# Fitting a nanobody to a CHRD domain

How do you grip a surface made largely of loops, where greasy leucine, valine and proline side chains lie among histidines, threonines and exposed backbone? A binder has to cover the nonpolar parts without stranding polar groups away from water. That is the problem posed by our target, a CHRD domain-containing protein from Pseudomonadota. Every structure and binding effect here is computed, and none is measured.

The target: MNTAMLQRVTKGCAALALGLASMSASADVFTYTATLSGAIEEPPNASPGTGTVRVDFDTDNHLLTINTTFSGLLGPTTAAHIHCCTAVPETGTAGVATELPTFTGFPIGVTSGTYSHTFDTTLAATWNPSFVTSFGGGTIAGAEAAFLAGLDAGTAYLNLHTEFAPGGEIRGFLQPVPEPATFALLALGAPVVLLAARRRRGKQ

The starting nanobody: QVQLQESGGGLVQPGGSLRLSCAASGTTDNIYSEGWYRQAPGKERELVASINEGGSTYYAESVEGRFTISRDNVKNTLYLQMNSLKPEDTAMYYCRDFYQESWGQGTQVTVSS

Folding the sequences together gives this model.
Amino acid sequence: MNTAMLQRVTKGCAALALGLASMSASADVFTYTATLSGAIEEPPNASPGTGTVRVDFDTDNHLLTINTTFSGLLGPTTAAHIHCCTAVPETGTAGVATELPTFTGFPIGVTSGTYSHTFDTTLAATWNPSFVTSFGGGTIAGAEAAFLAGLDAGTAYLNLHTEFAPGGEIRGFLQPVPEPATFALLALGAPVVLLAARRRRGKQ
Amino acid sequence: QVQLQESGGGLVQPGGSLRLSCAASGTTDNIYSEGWYRQAPGKERELVASINEGGSTYYAESVEGRFTISRDNVKNTLYLQMNSLKPEDTAMYYCRDFYQESWGQGTQVTVSS
């Protein structure tokens, strides 16, 4: 195997790696999802209610978008929030992190519904003042950072409060979802590696 | 941060009355929804009564008509007036702030002759 052949293979791998890294580093919108249930409430409850939630946090533009659906609640809704941050991932309770007394425009007095809203995370009104103090070090930028860290760690949960369960009828801990560009890179990477491997074997 | 402290528990005869208090201190400007729970030995903690900012209340069926929840917003104190007490009401009683997820230490209520 000559030096010129090693240098071309090495350069090709580096170029491919740089291309993949560049594509994966282009997104600053973080996506989180959860399924809502009463079984993971504290205390647990037997509500047949269910829901789904998607959270998109654009940290560059300071936009927090919440999309949720829910149905089958035993009591009418009184509030919805994201709580953060529990001491242990996916368990325990934490105080409200987001807007009080409830998400702006969240449907109240219903047992099923949908909600879509985008919050400006630079506004004090987006956050519970107690969260800003306790987790954010007293600043809005600190609250944004702490909230992102909580979402990434699985210590933040969406909670639906109802007349049946004032502490929460259904909730779900938000879990990170890979970026769409990451999925695209994974789907494209395997064929390229296989083609490269076949070319190596053919030059034997 | 909200700290909660219960008081007013004690020993009482069946048919008697007690008034529990839950004093809130710390950052009390954000109290929107509160409740009383109880836990008897060997049983799970259960919601007894709750009250929201607008004054809407909830009562467990076992206590409805006998217990009254109320709140003094000036004193930041939650109350549970318990009338016509029964031995089945014997439990440790806890207050909870539903949005800040704060609990008190509890106050014992014992109903026996």

Numbering runs sequentially along each chain, with no antibody scheme. At the outset, the binder's CDR1 meets target L100 and P101, while framework L47 and CDR2's S50 rest on target P166. CDR3 stretches from that proline past H81 and H161 to the target's 93–96 loop. Each candidate is built on, and compared with, the best design so far: the incumbent.

## S to A at position 33, F to R at position 98

Binder S33 grazes target P166, and F98 lies against P166 and G167. The candidate comes out far behind in the prediction, with no reliable binding arrangement. A charge may suit that proline surface poorly, but neither swap is tested alone.

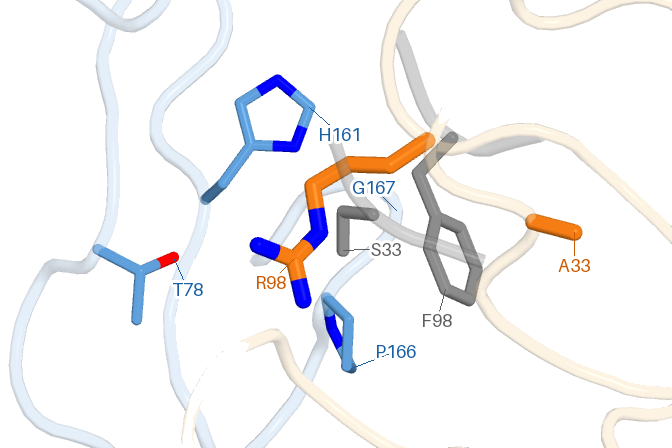
Swaps at 33 and 98 near target P166 and G167, with old side chains gray, new ones orange and target residues blue. Only one of the repeated predictions is pictured each time, with dashes for its possible hydrogen bonds; only those that persist from model to model count as bonds in the text.

## T to V at position 28, E to W at position 53

Neither binder residue touches the target consistently. Predicted affinity increases, and both swaps are kept. W53 now rests on target P101, V28 still has no steady partner, and binder N30 leaves target L100. An indole against a proline ring is a plausible gain, though the swaps share the credit.

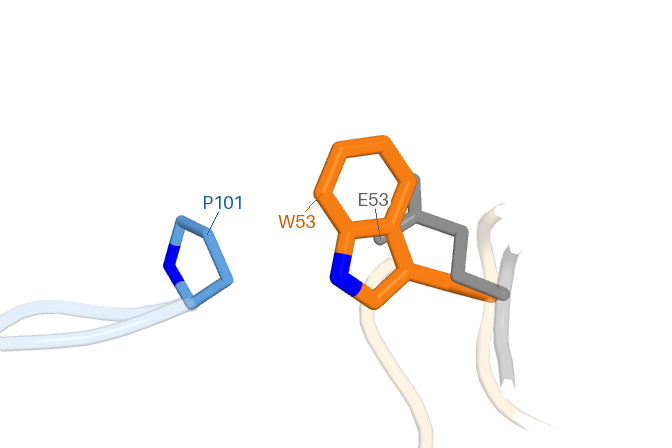
E to W at position 53, beside target P101.

## F to Y at position 98

Binder F98 covers target P166 and G167. Adding a hydroxyl puts the candidate behind in the prediction. The tyrosine keeps both contacts, but binder R96 loses its hydrogen bond to the backbone of target E42. Perhaps the hydroxyl is awkward to accommodate here.

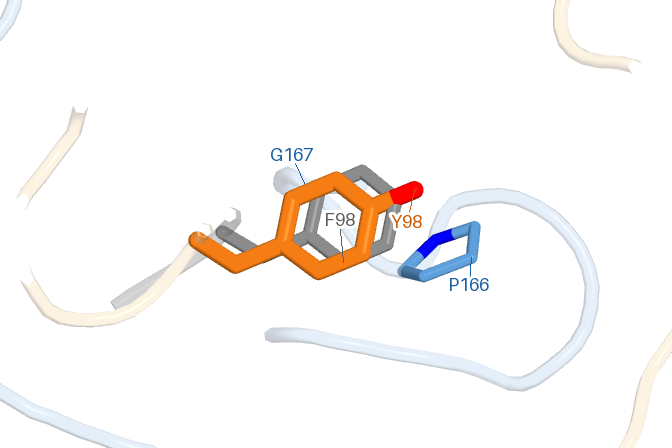
F to Y at position 98, with target P166 and G167.

## S to M at position 33, Y to L at position 99

Binder S33 skims target P166. Y99 contacts target H81, V96, L100 and H161, and shares a backbone hydrogen bond with V96. Predicted affinity decreases sharply, and the binder's placement becomes uncertain. Methionine may crowd the interface, or leucine may fit badly.

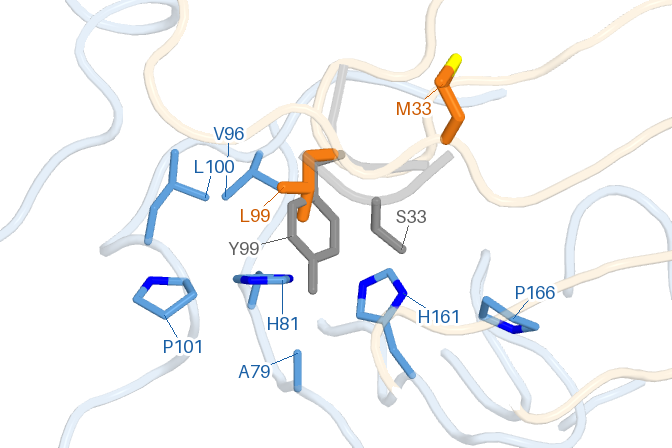
Swaps at 33 and 99 among target H81, V96, L100, H161 and P166.

## Y to I at position 99

This time only Y99 changes, the binder residue touching both target histidines, V96 and L100. The prediction is about level, so the incumbent stays. Isoleucine gives up the histidines but retains V96, L100 and the backbone bond. That suggests nonpolar packing and backbone pairing matter more here than the ring.

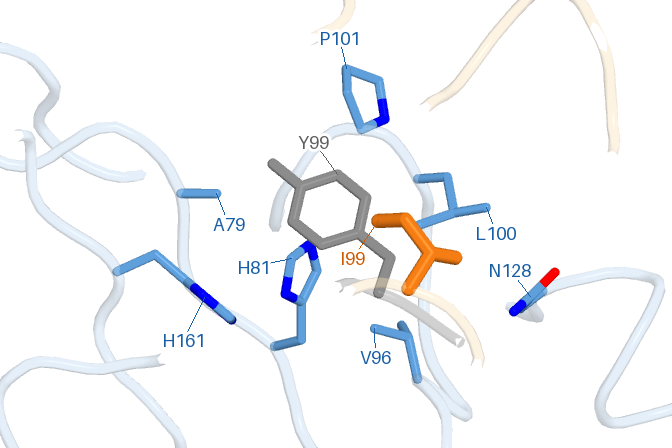
Y to I at position 99, near target H81, V96, L100 and H161.

## S to Y at position 50

Binder S50 sits against target P166. The candidate falls far behind in the prediction, and no dependable complex emerges. With binder L47 and F98 already around that proline, there is probably little room for another ring.

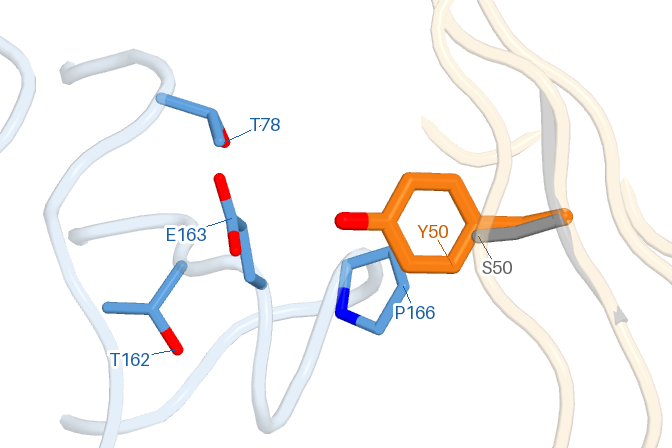
S to Y at position 50, overlaid on the incumbent's pose near target E163 and P166.

## S to Y at position 33, Y to R at position 99

Binder S33 brushes target P166, while Y99 lies against V96, L100 and the histidines. Predicted affinity drops steeply, leaving no trustworthy arrangement. Bulk at 33 or charge at 99 could be responsible.

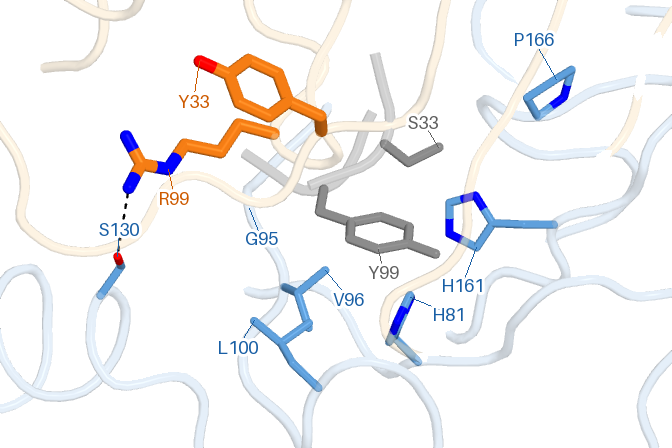
Swaps at 33 and 99 near target H81, V96, H161 and P166.

## I to L at position 31

In the incumbent, binder I31 contacts target L100 and P101. Its isomer comes out ahead in the prediction and is carried forward.

Curiously, L31 makes no steady target contact. Instead, binder T27 reaches target P129, and binder Q100 hydrogen-bonds to target N128. Binder S50 loosens from P166, and the R96 bond to target E42 disappears, so that bond looks dispensable. Moving the side chain's branch away from the backbone may let CDR1 settle differently.

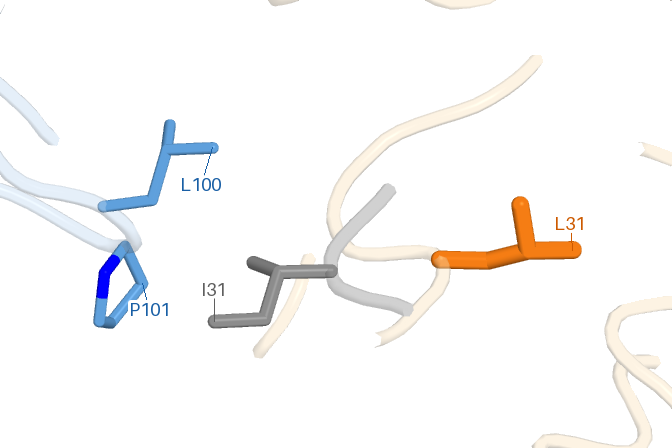
I to L at position 31, with target L100 and P101.

## Y to R at position 99

Binder Y99 now touches target A79 as well as H81, V96, L100 and H161. With arginine alone, predicted affinity decreases greatly and the docking is unresolved. This swap therefore needs no help from position 33 to do harm. Isoleucine is tolerated, so burying a charge is a likelier problem than losing the ring.

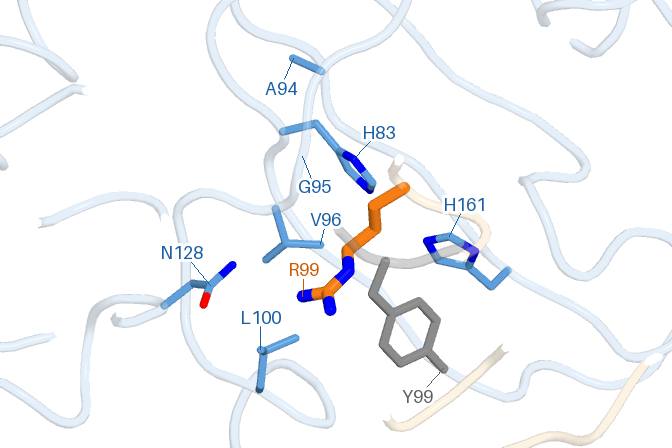
Y to R at position 99, overlaid on the incumbent's pose near target V96, L100 and H161.

## W to Y at position 53

Binder W53 lies on target P101 and hydrogen-bonds to the backbone of T78. Tyrosine comes out far behind in the prediction, with no convincing placement. Both residues are aromatic donors, but the indole's breadth and NH position probably let it do both jobs at once.

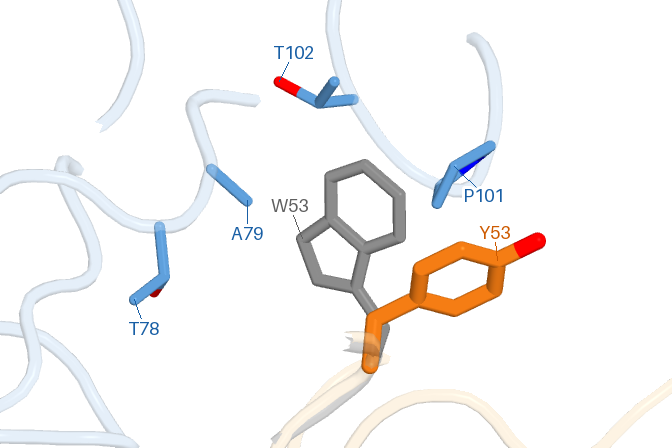
W to Y at position 53, overlaid on the incumbent's pose beside target T78 and P101.

## G to L at position 54, Y to N at position 58

Neither of these CDR2 residues has a steady target partner. Predicted affinity increases, making this the new incumbent. L54 just reaches target I108, and N58 grazes target E163. Such light contacts explain little, and we cannot say which swap helps.

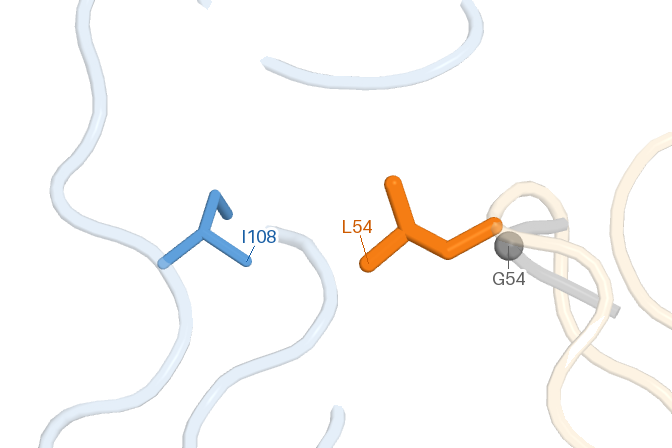
G to L at position 54, near target I108.

## T to Y at position 27, L to G at position 54

Binder T27 nestles against target P129, S130 and T133, hydrogen-bonding to the last, while L54 skims target I108. The candidate lands far behind in the prediction.

Neither new residue holds a steady contact. Binder Q1 loses a backbone hydrogen bond to target S134, and Y32 leaves target L100 and P101, despite gains at binder L31, S50 and N58. Tyrosine may be too large beside that helix, though glycine could also loosen CDR2.

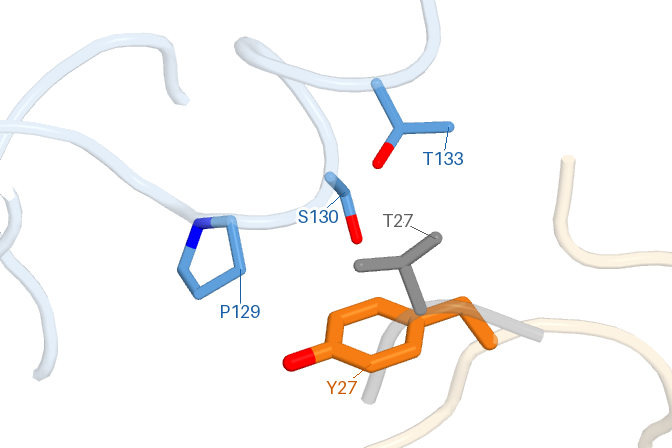
T to Y at position 27, beside target P129, S130 and T133.

## V to I at position 28, N to F at position 52

Binder V28 has no steady partner, and N52 lightly touches target T78 and E163. Predicted affinity is essentially unchanged, so neither swap is kept. I28 stays unengaged, F52 packs against T78, E163 and P166, and binder N58 hydrogen-bonds to E163's backbone. Covering this fairly polar edge may cost as much as it returns.

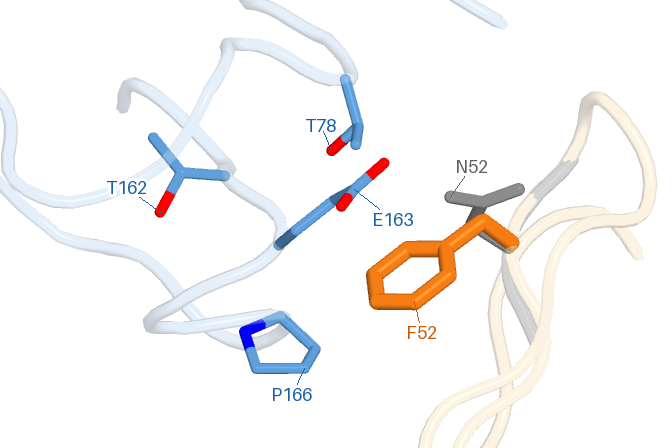
N to F at position 52, with target T78, E163 and P166.

## S to K at position 33, Y to H at position 99

Binder S33 sits at the fringe of target P166, and Y99 spans the patch around V96, L100 and the histidines. Predicted affinity decreases heavily, and no clear binding mode remains. Lysine adds length and charge, and histidine is a more polar ring, so either could be at fault.

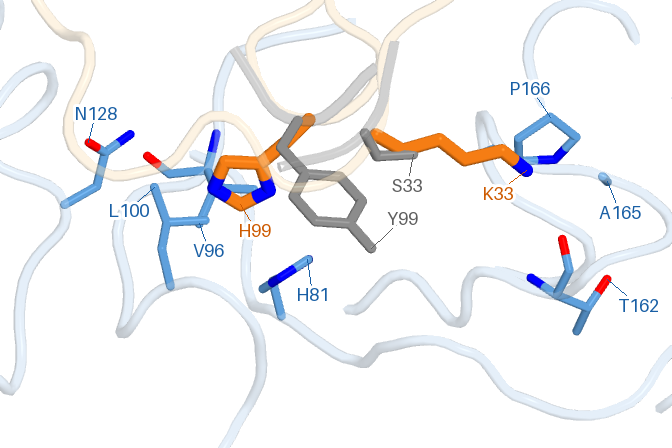
Swaps at 33 and 99, overlaid on the incumbent's pose near target H81, V96, L100 and P166.

## Y to F at position 32, F to W at position 98

Binder Y32 rests on target L100 and P101, and F98 on P166 and G167. This pair finishes far behind in the prediction. W98 keeps its partners, but F32 disengages and the binder shifts, costing Q1 and T27 contacts with the target's helix. The bigger ring may displace the binder, or the missing hydroxyl may matter.

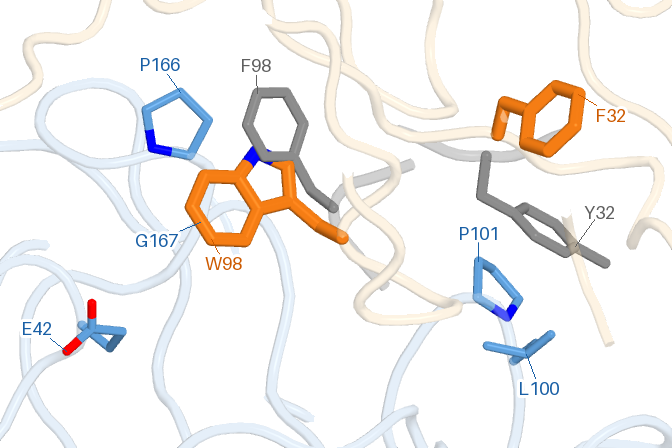
Swaps at 32 and 98, with target L100, P101, P166 and G167.

## S to L at position 50

Binder S50 now only grazes target P166. With leucine, predicted affinity falls a long way, and the complex cannot be placed with confidence. As with tyrosine, crowding is the likely reason.

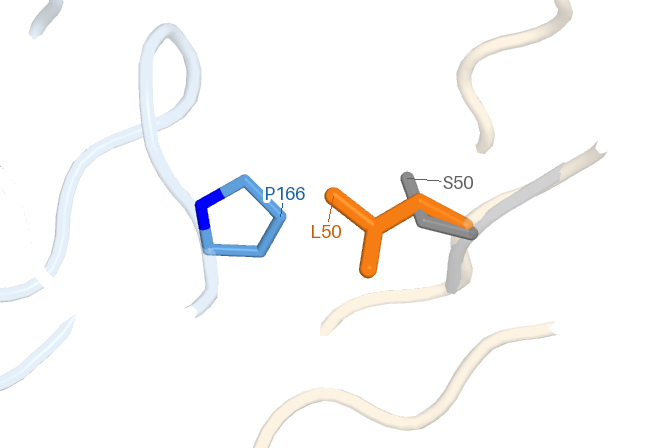
S to L at position 50, overlaid on the incumbent's pose beside target P166.

## L to A at position 54, F to L at position 98

Binder L54 brushes target I108, and F98 covers P166 and G167. The candidate comes out far behind in the prediction. L98 keeps both partners, while A54 has none. Binder T27 loses target P129 and its bond to T133, although S50 and N58 gain contacts. Leucine may match the proline less well than a flat ring, but both candidates that shrink L54 also suffer, so the cause stays open.

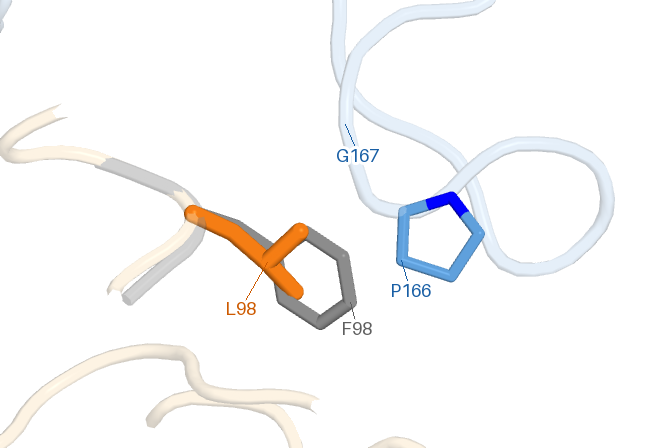
F to L at position 98, against target P166 and G167.

## What this target wants

The best design overall carries V28, L31, W53, L54 and N58. It comes out far ahead of the start in the prediction, with a confidently modelled interface.

Its sequence: QVQLQESGGGLVQPGGSLRLSCAASGTVDNLYSEGWYRQAPGKERELVASINWLGSTNYAESVEGRFTISRDNVKNTLYLQMNSLKPEDTAMYYCRDFYQESWGQGTQVTVSS

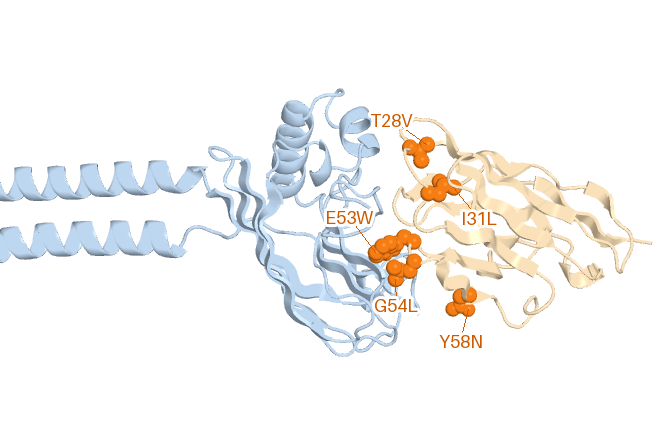
The final complex, with the target pale blue, the binder pale orange and side chains that differ from the start as orange spheres.

The predictions favor aromatic rings on the target's prolines: binder W53 and Y32 at P101, and F98, alongside L47, at P166. The choice of ring matters, since tyrosine replaces neither W53 nor F98. Binder position 99 pairs its backbone with target V96 and accepts tyrosine or isoleucine for nonpolar packing, but not arginine.

Around that core, they favor keeping the polar contacts: binder Q1 and a compact T27 on the target's 129–134 helix, Q100 at target N128, and E101 along target residues 93–95. Leucine is preferred to isoleucine at binder position 31, apparently indirectly, and L54 with N58 is worth retaining.

Avoid bulk at binder position 50. Serine is also the cautious choice at 33, although it is never changed alone. Finally, judge each swap across the whole interface, because added contacts need not raise predicted affinity.